Student: One residue stands out on neocarzinostatin, the target here: an acidic aspartate near the end of its chain. The starting nanobody meets it with an arginine. Can we use these two sequences, numbered straight along each chain, to learn what improves a binder at this site?
Target, neocarzinostatin: MPAIGIAAVATLGLTAAASAPAAAGPEMGLGAAPSVTVTPSADLVDGQVVTVRASGLRPSTVYHIGECAIVGADLPCNGAETVHVEATASGTLSTNLTVRLVYQGTLGPDGTPWGTVDCGKVPCGIGMFNDLGEGAGTDIFFK
Starting nanobody: QVQLQESGGGLVQPGGSLRLSCAASGTTGIPFYMGWYRQAPGKERELVASITSSGRTYYAESVEGRFTISRDNVKNTLYLQMNSLKPEDTAMYYCRDSVTGSWGQGTQVTVSS

The two are predicted to dock like this:
């Protein structure tokens, strides 16, 4: 099993400009990869509400924000607590999210049941993504 | 929908190295959760390595210490550096976006003397 805590938070949006989109004019604000922060992100307890903030998002686009784990080949997320938020015209969002130490995981956009995720045994984090698969994530840590 | 295209496969001797690439298009960024899978003849497809956009990685036990997954979010490219290759690494290697379920076409890696 991969070790918990080897995940590096790579906020690549701080260091590199993303490729410009198609022939649209240069005014597009596409210059940074998405970044996400979660407050608090450590010493969490089951049922705790955290604040998720993000920037560098595709403007006016719906993002799915949820607690997810890496378990082998799969990325089971907590579909029951997942929220959907439209990014602002400036490519930002802020939302609250309930996190669980143990949850019933689901896979993919169809919500296929995966099984029980125990964030005391596998690495968990907050993931956010749109229907194009673009997104970002960051680790969370339970007590 | 994101489109994935692998490259970098080939024939190599035991102990050699290869670097696989997976170019993602149809989006301005590489997808959130990407992985490399492989399928050897007569075997089921298995996960080799995966990486999130934040850089959290997973490796199958059989490749840990020999393979390195990485991503270049500027070029929208996922990489697999494969060192110390063994005949049992012979397989078709696939790139996958685990969020959307998209697969690439695959690139063959053959390790043979």
């Amino acid at each position: 099993m991969p070790a918990i805590g080897i995940a590096a938070v790579a906020t690549l949006g701080l260091t590199a400009a993303a490729s410009a989109p198609a022939a649209a004019g240069p005014e597009m604000g596409l210059g940074a990869a998405p970044s996400v922060t979660v407050t608090p992100s450590a010493d969490l307890v089951d049922g705790q509400v955290v604040t998720v903030r993000a920037s560098g998002l595709r403007p006016s686009t719906v993002y799915h924000i949820g607690e997810c784990a890496i378990v082998g080949a799969d990325l089971p997320c907590n579909g029951a607590e997942t929220v959907h938020v439209e990014a602002t015209a400036s490519g930002t969002l802020s939302t609250n999210l309930t996190v669980r130490l143990v949850y019933q995981g689901t896979l993919g956009p169809d919500g296929t049941p995966w099984g029980t995720v125990d964030c005391g045994k596998v690495p968990c984090g907050i993931g956010m993504f749109n229907d194009l698969g673009e997104g970002a994530g960051t680790d969370i840590f339970f007590k | 929908q994101v489109q994935l295209q692998e490259s970098g496969g080939g024939l190599v001797q035991p102990g050699g190295s290869l670097r696989l690439s997976c170019a993602a298009s149809g989006t301005t960024g590489i997808p959130f959760y990407m992985g490399w899978y492989r399928q050897a003849p007569g075997k089921e497809r298995e996960l080799v390595a995966s990486i999130t956009s934040s850089g959290r990685t997973y490796y199958a036990e059989s490749v840990e210490g020999r393979f390195t997954i990485s991503r270049d979010n500027v070029k929208n490219t996922l990489y697999l550096q494969m060192n110390s290759l063994k005949p049992e690494d012979t397989a078709m290697y696939y790139c996958r976006d685990s969020v959307t379920g998209s697969w690439g076409q695959g690139t063959q890696v053959t390790v043979s003397s």

Tutor: Yes. Every structure and binding outcome we discuss is calculated, not measured in a laboratory. That aspartate is the target's D139, and the binder's R56, in CDR2, forms a salt bridge with it. Around it the target offers nonpolar residues such as I70, L75 and F129, and another acid, E134.

Student: Take CDR1 first, with P31L and Y33F together. What do the old residues touch?

Tutor: The binder's P31 only grazes the target's G133, while Y33 rests against L75. With both replacements, predicted affinity rises greatly, so L31 and F33 are carried forward. L31 now lies against G133 and E134, and F33 reaches I70, A73 and L75. The pose also shifts: S50 hydrogen-bonds to the backbone of G72 and touches A73, and S98 hydrogen-bonds to the backbone of A73. Leucine's longer nonpolar side chain may help, but the two replacements aren't separated.

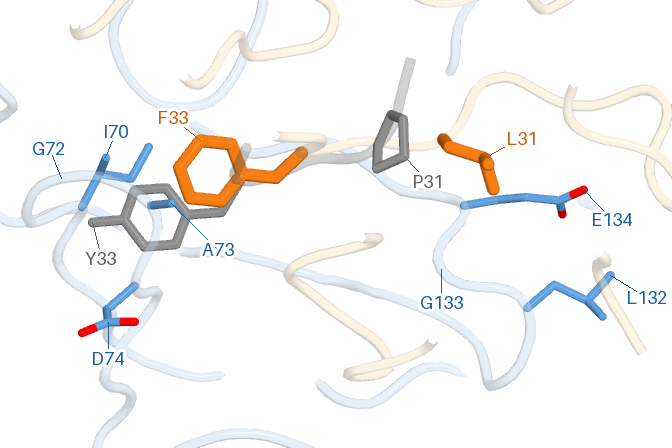
Close-up of the binder's P31L and Y33F near the target's I70, A73, G133 and E134, with old side chains gray, new ones orange and target residues blue. The close-ups each come from a single predicted structure, whose polar contacts are dashed; the discussion ignores those that don't recur across predictions.

Student: Next come T28D and G29F in CDR1, with S98R and V99I in CDR3. Where do those four start?

Tutor: T28 sits loosely near the target's L30, R58 and E134, and G29 makes a backbone hydrogen bond to E134. S98 bonds to the backbone of A73, and V99 packs against F129 and G133. The combined design is predicted to strengthen binding, a plain gain, and all four replacements stay. F29 now covers L57, R58 and E134. R98 keeps the bond to A73's backbone, I99 keeps its neighbors, and D28 has no steady contact. The pose moves again, with some contacts gained and others lost. A likely contributor is F29, which puts a broad aromatic ring where glycine had no side chain.

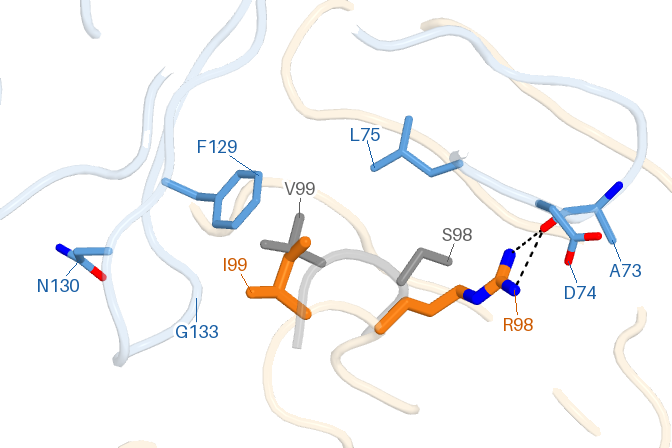
Close-up of the binder's S98R and V99I near the target's A73, F129 and G133.

Student: Now a single replacement on the best design so far: L31D. L31 leans on the target's E134. What does aspartate do there?

Tutor: It is predicted to weaken binding greatly, so L31 stays. The model finds no reliable placement for this design, so new contacts can't be read. The probable reason is charge: aspartate would bring a negative group towards the acidic E134.

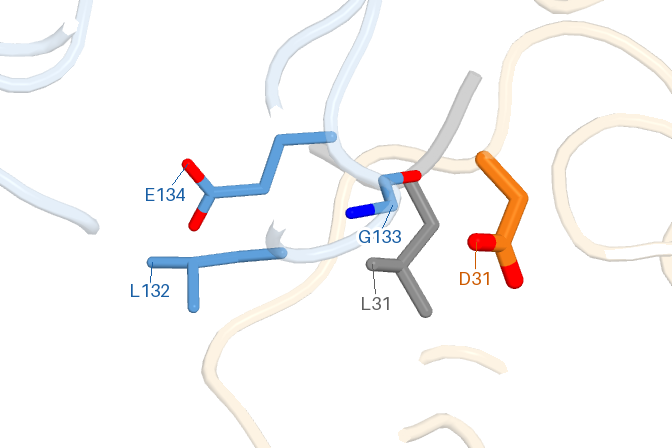
Close-up of the binder's L31D near the target's L132, G133 and E134.

Student: What about F29W with Y58S? F29 covers the target's L57, R58 and E134, and the binder's Y58, in CDR2, lies on G72 and A73.

Tutor: Predicted affinity is lower, plainly though not drastically, and neither replacement is kept. W29 holds all of F29's contacts, adds P59 and hydrogen-bonds to the backbone of G56. S58, however, is left with only faint contact to G72 and A73. The lost aromatic surface at 58 may outweigh what tryptophan adds, though the pair was tested only together.

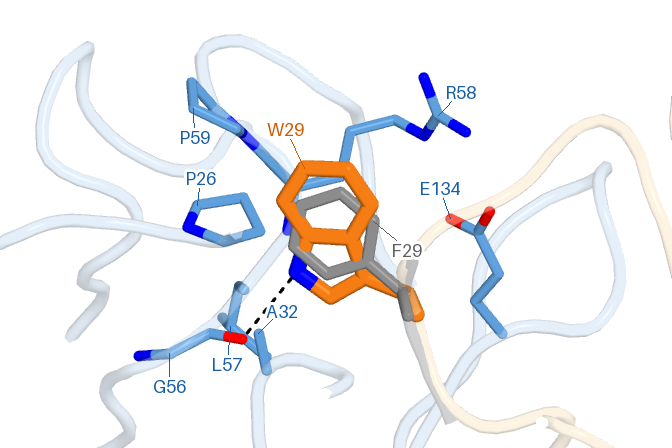
Close-up of the binder's F29W near the target's G56, L57, R58, P59 and E134.

Student: Then a design with four replacements: F29L, T52G, R56E and Y58N. Besides F29 and Y58, it changes T52, which touches the target's I70, and R56, which touches I70 and P123 and pairs with D139.

Tutor: This design is predicted to weaken binding by a large margin, and the best design so far stands. No dependable pose emerges, so the losses can't be divided among the four. R56E is a strong suspect, since it would set a negative charge against the negative D139.

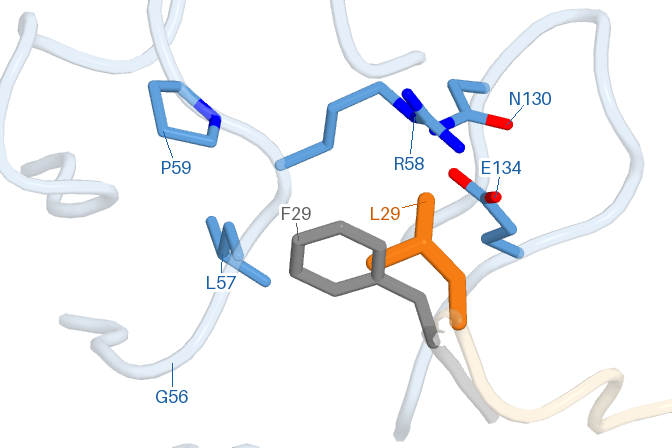
Close-up of the binder's F29L, laid onto the earlier design's pose, near the target's L57, R58 and E134.

Student: Position 33 again, alone this time: F33Y. The phenylalanine touches the target's L75. Does restoring tyrosine matter?

Tutor: Yes. Predicted affinity rises plainly, and Y33 is carried forward. It now touches I70 as well as L75, and that slightly larger contact may explain the gain. It also warns us about the first design: its improvement can't simply be credited to Y33F.

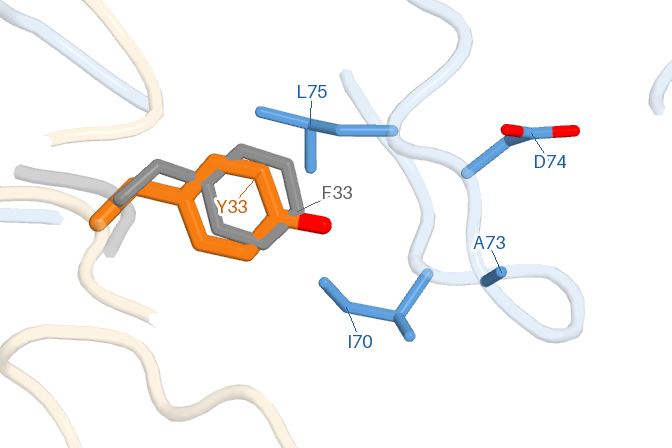
Close-up of the binder's F33Y near the target's I70, A73, D74 and L75.

Student: Y58R, also alone, replaces the tyrosine lying on the target's G72 and A73. Could a long, positive side chain do the job?

Tutor: The prediction says no: binding weakens greatly, and Y58 remains. R58 touches I70 and hydrogen-bonds to its backbone, but the contacts with G72 and A73 disappear. The pose shifts, and Y33 loses I70. Arginine probably can't replace tyrosine's flat aromatic surface here.

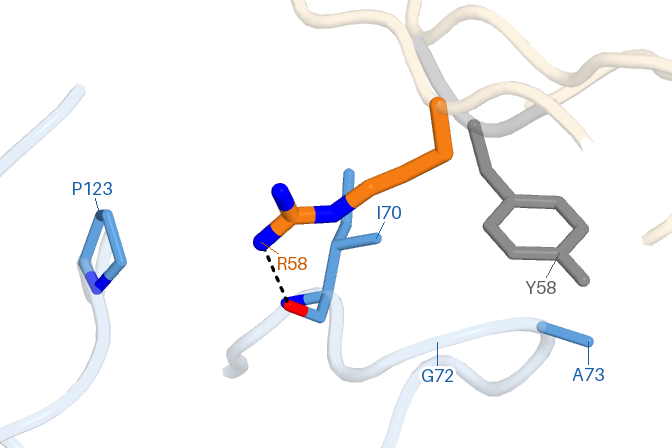
Close-up of the binder's Y58R near the target's I70, G72, A73 and P123.

Student: How about Y33A with Y58L? That changes the tyrosine on the target's I70 and L75 and the one on G72 and A73.

Tutor: Predicted affinity falls steeply, so both tyrosines stay. A33 hardly reaches L75. L58 does touch I70 and G72, but not A73, and the pose shifts. Alanine is probably too small to fill tyrosine's place at 33, though the share due to each replacement is unknown.

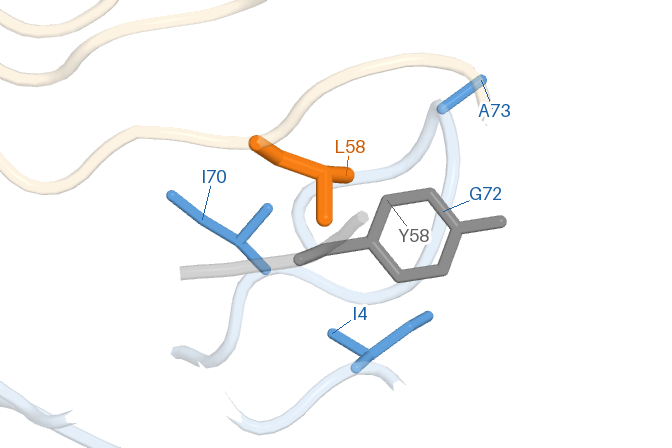
Close-up of the binder's Y58L near the target's I4, I70, G72 and A73.

Student: Next, F29A and R56V. One removes the ring over the target's L57, R58 and E134, the other the partner of D139.

Tutor: Together they are predicted to weaken binding severely, and neither is adopted. A29 keeps only E134, while V56 ends up loosely near A10, T11 and G13. In the shifted pose, I30 loses its backbone hydrogen bond with G135, though a few contacts appear elsewhere. Valine carries no charge, so it can't replace the salt bridge to D139, which is one likely cost.

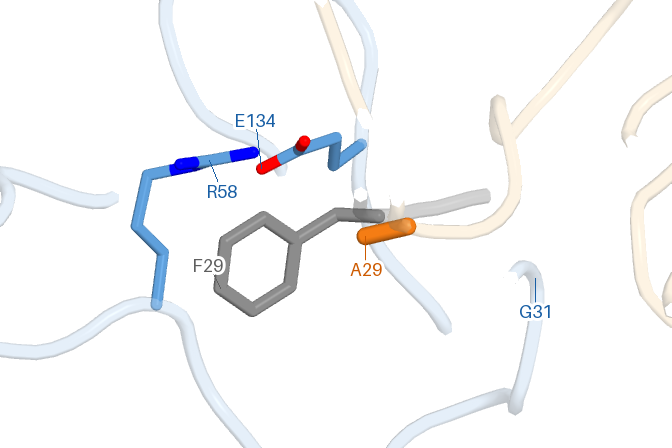
Close-up of the binder's F29A, with the old binder laid onto the new pose, near the target's G31, R58 and E134.

Student: Here is a broader set: T27A, L31V, Y33Q and S53T. T27 hydrogen-bonds to the target's E134, L31 leans on E134, Y33 covers I70 and L75, and S53 is only loosely near G135, A136 and G137.

Tutor: The computed result is much weaker binding, and the best design so far is unchanged. With no trustworthy pose, there are no new contacts to compare. Glutamine is polar and not aromatic, so Y33Q may suit I70 and L75 poorly, but four changes at once hide the cause.

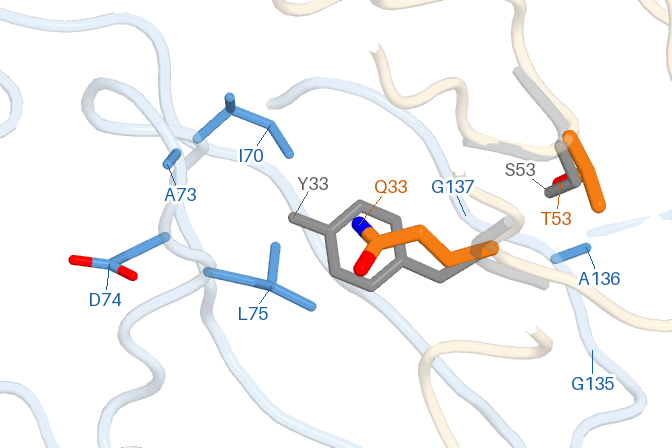
Close-up of the binder's Y33Q and S53T, laid onto the earlier design's pose, near the target's I70, L75, G135 and A136.

Student: And Y33F, S53G, D97K and R98K? D97 sits loosely near the target's L132 and G133, and R98 hydrogen-bonds to the backbone of A73.

Tutor: Predicted affinity is far lower, and none of the four is kept. The model gives no clear placement. Y33F undoes a replacement that gave a plain gain, so it may contribute, but the contacts don't explain so large a drop.

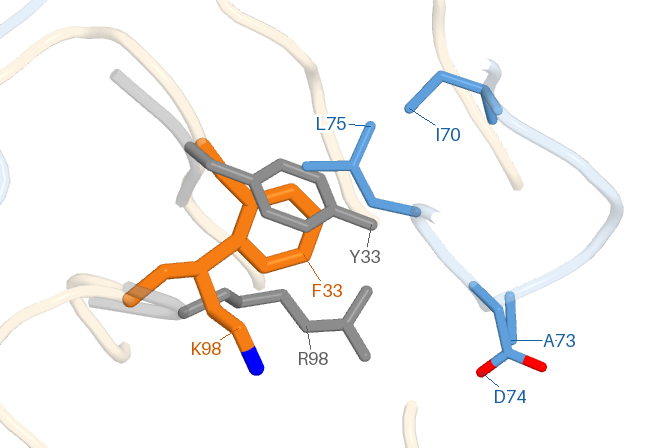
Close-up of the binder's Y33F and R98K, laid onto the earlier design's pose, near the target's I70, A73, D74 and L75.

Student: Y58A comes with D97S. What happens when the side chain on the target's G72 and A73 shrinks and the acid loosely near L132 and G133 goes?

Tutor: Binding is predicted to weaken greatly, so Y58 and D97 stay. A58 has only slight contact with I70 and G72, S97 has none that lasts, and the pose shifts. Alanine probably offers too little surface at 58, though D97S can't be ruled out as a contributor.

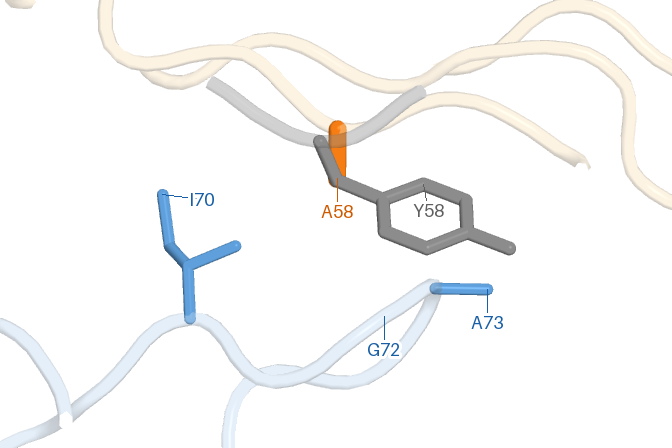
Close-up of the binder's Y58A near the target's I70, G72 and A73.

Student: Consider T27R, F32M, Y33G and R98V. We've met three of these positions; what does F32 do?

Tutor: F32 packs against the target's G127, F129, G135 and A136, and shares a backbone-to-backbone hydrogen bond with G133. With all four replaced, predicted affinity drops sharply, and the best design so far holds. No pose is reliable enough to interpret. Glycine at 33 has no side chain to cover I70 and L75, a plausible part of the loss.

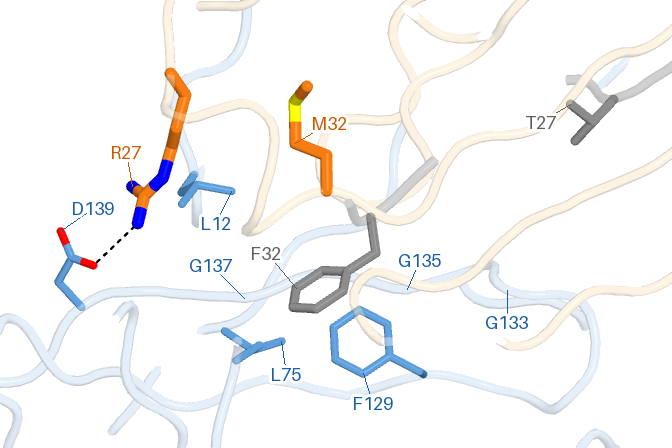
Close-up of the binder's T27R and F32M near the target's L75, F129, G133 and D139.

Student: Another foursome: L31P, F32L, Y33R and I99R. These alter contacts with the target's E134, the strand around F129, the I70 and L75 patch, and, through I99, F129 and G133.

Tutor: This design is predicted to bind much more weakly, and nothing from it is carried forward. Again the model commits to no pose. Two arginines would bring charge to largely nonpolar surroundings, which may be costly, but the individual effects stay hidden.

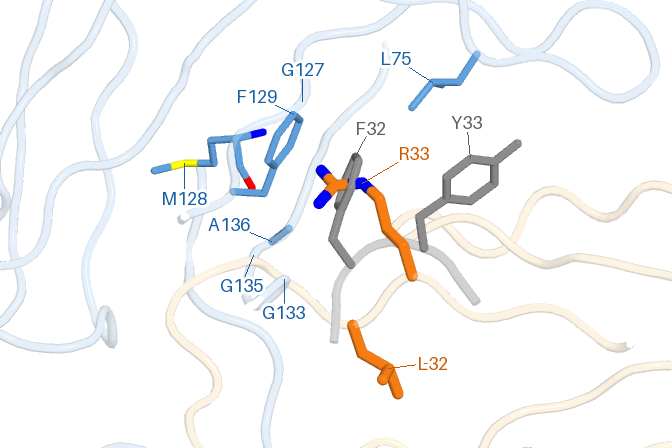
Close-up of the binder's F32L and Y33R, laid onto the earlier design's pose, near the target's L75, F129, G133 and A136.

Student: Now D28V, F29N, F32N and Y33F, all in CDR1. D28 is just loosely near the target's M28, G29, L30 and G31, while the three rings cover the patches we've described.

Tutor: Predicted affinity falls heavily, and all four original residues stay. The resulting pose is too uncertain to read. Two asparagines replace aromatic rings with small polar groups, probably giving up nonpolar contact.

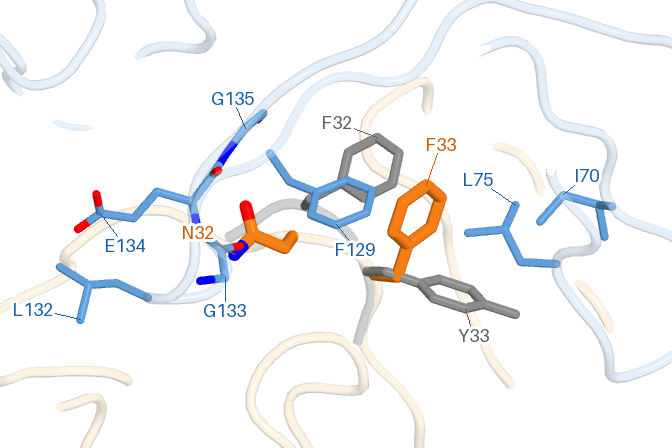
Close-up of the binder's F32N and Y33F, laid onto the earlier design's pose, near the target's I70, L75, F129 and G133.

Student: T27R, D28V, F29Y and S53V keep a ring at 29, but change T27's hydrogen bond to the target's E134 and two loosely placed residues. Is that gentler?

Tutor: Not by prediction: binding weakens greatly, and the best design so far stays. There is no firm pose, and the known contacts don't explain the size of the loss. It would be unfair to blame F29Y alone.

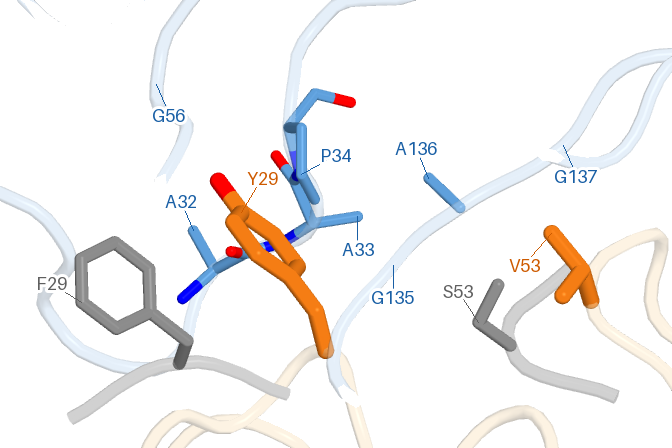
Close-up of the binder's F29Y and S53V, laid onto the earlier design's pose, near the target's A33, P34, G135 and A136.

Student: What of F29Q, I30F, R56Y and T100N? I30 touches the target's A32, A33 and P34 and has a backbone-to-backbone hydrogen bond with G135; T100 touches L132.

Tutor: The design is predicted to weaken binding by a wide margin, and it isn't adopted. Q29 keeps F29's contacts. F30 keeps P34 and the backbone bond, and N100 adds a hydrogen bond to L132's backbone. Y56 touches I70 but loses P123 and the salt bridge to D139. The pose shifts, and Y33 loses I70. The missing salt bridge is a reasonable suspect, not a proven cause.

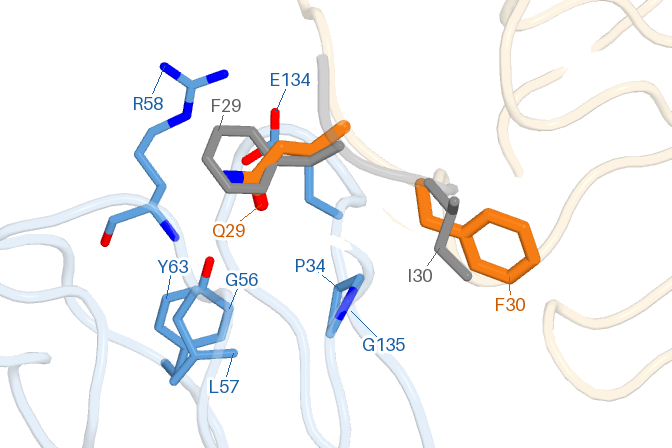
Close-up of the binder's F29Q and I30F near the target's P34, L57, R58, E134 and G135.

Student: So which design is the overall best?

Tutor: The one that restored Y33. Relative to the start it carries T28D, G29F, P31L, S98R and V99I, and its predicted affinity is far higher.
Final nanobody: QVQLQESGGGLVQPGGSLRLSCAASGTDFILFYMGWYRQAPGKERELVASITSSGRTYYAESVEGRFTISRDNVKNTLYLQMNSLKPEDTAMYYCRDRITGSWGQGTQVTVSS

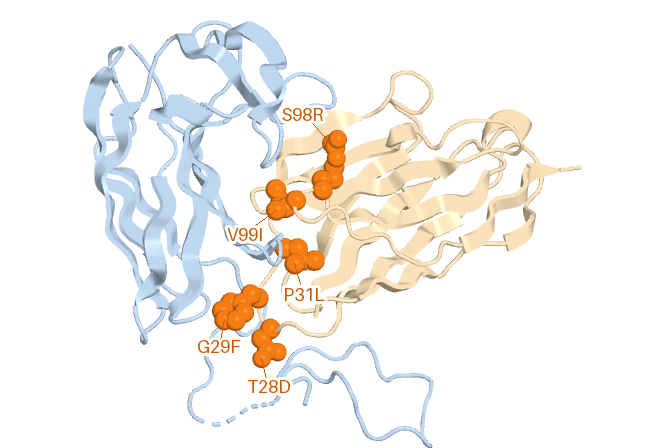
The whole final complex, with the target pale blue, the binder pale orange and the side chains that differ from the start as orange spheres.

Student: What does this target seem to want from a binder?

Tutor: The predictions favor a largely nonpolar CDR1. At 31, leucine is preferred and aspartate is clearly disfavored near the target's E134. At 33, tyrosine suits I70 and L75 better than phenylalanine does. Phenylalanine at 29 and 32 fits the final interface, but the alternatives there came only in combinations, so those preferences are less certain.

In CDR2, tyrosine at 58 suits G72 and A73. Arginine fails there on its own, and the designs with smaller or nonaromatic residues also lose. Keep a positive side chain at 56 for D139; every design that removed it was predicted weaker, always alongside other changes. In CDR3, R98 and I99 belong to the best design, though their separate worth is untested. Above all, avoid putting negative charge beside the target's acids or trimming the aromatic contacts.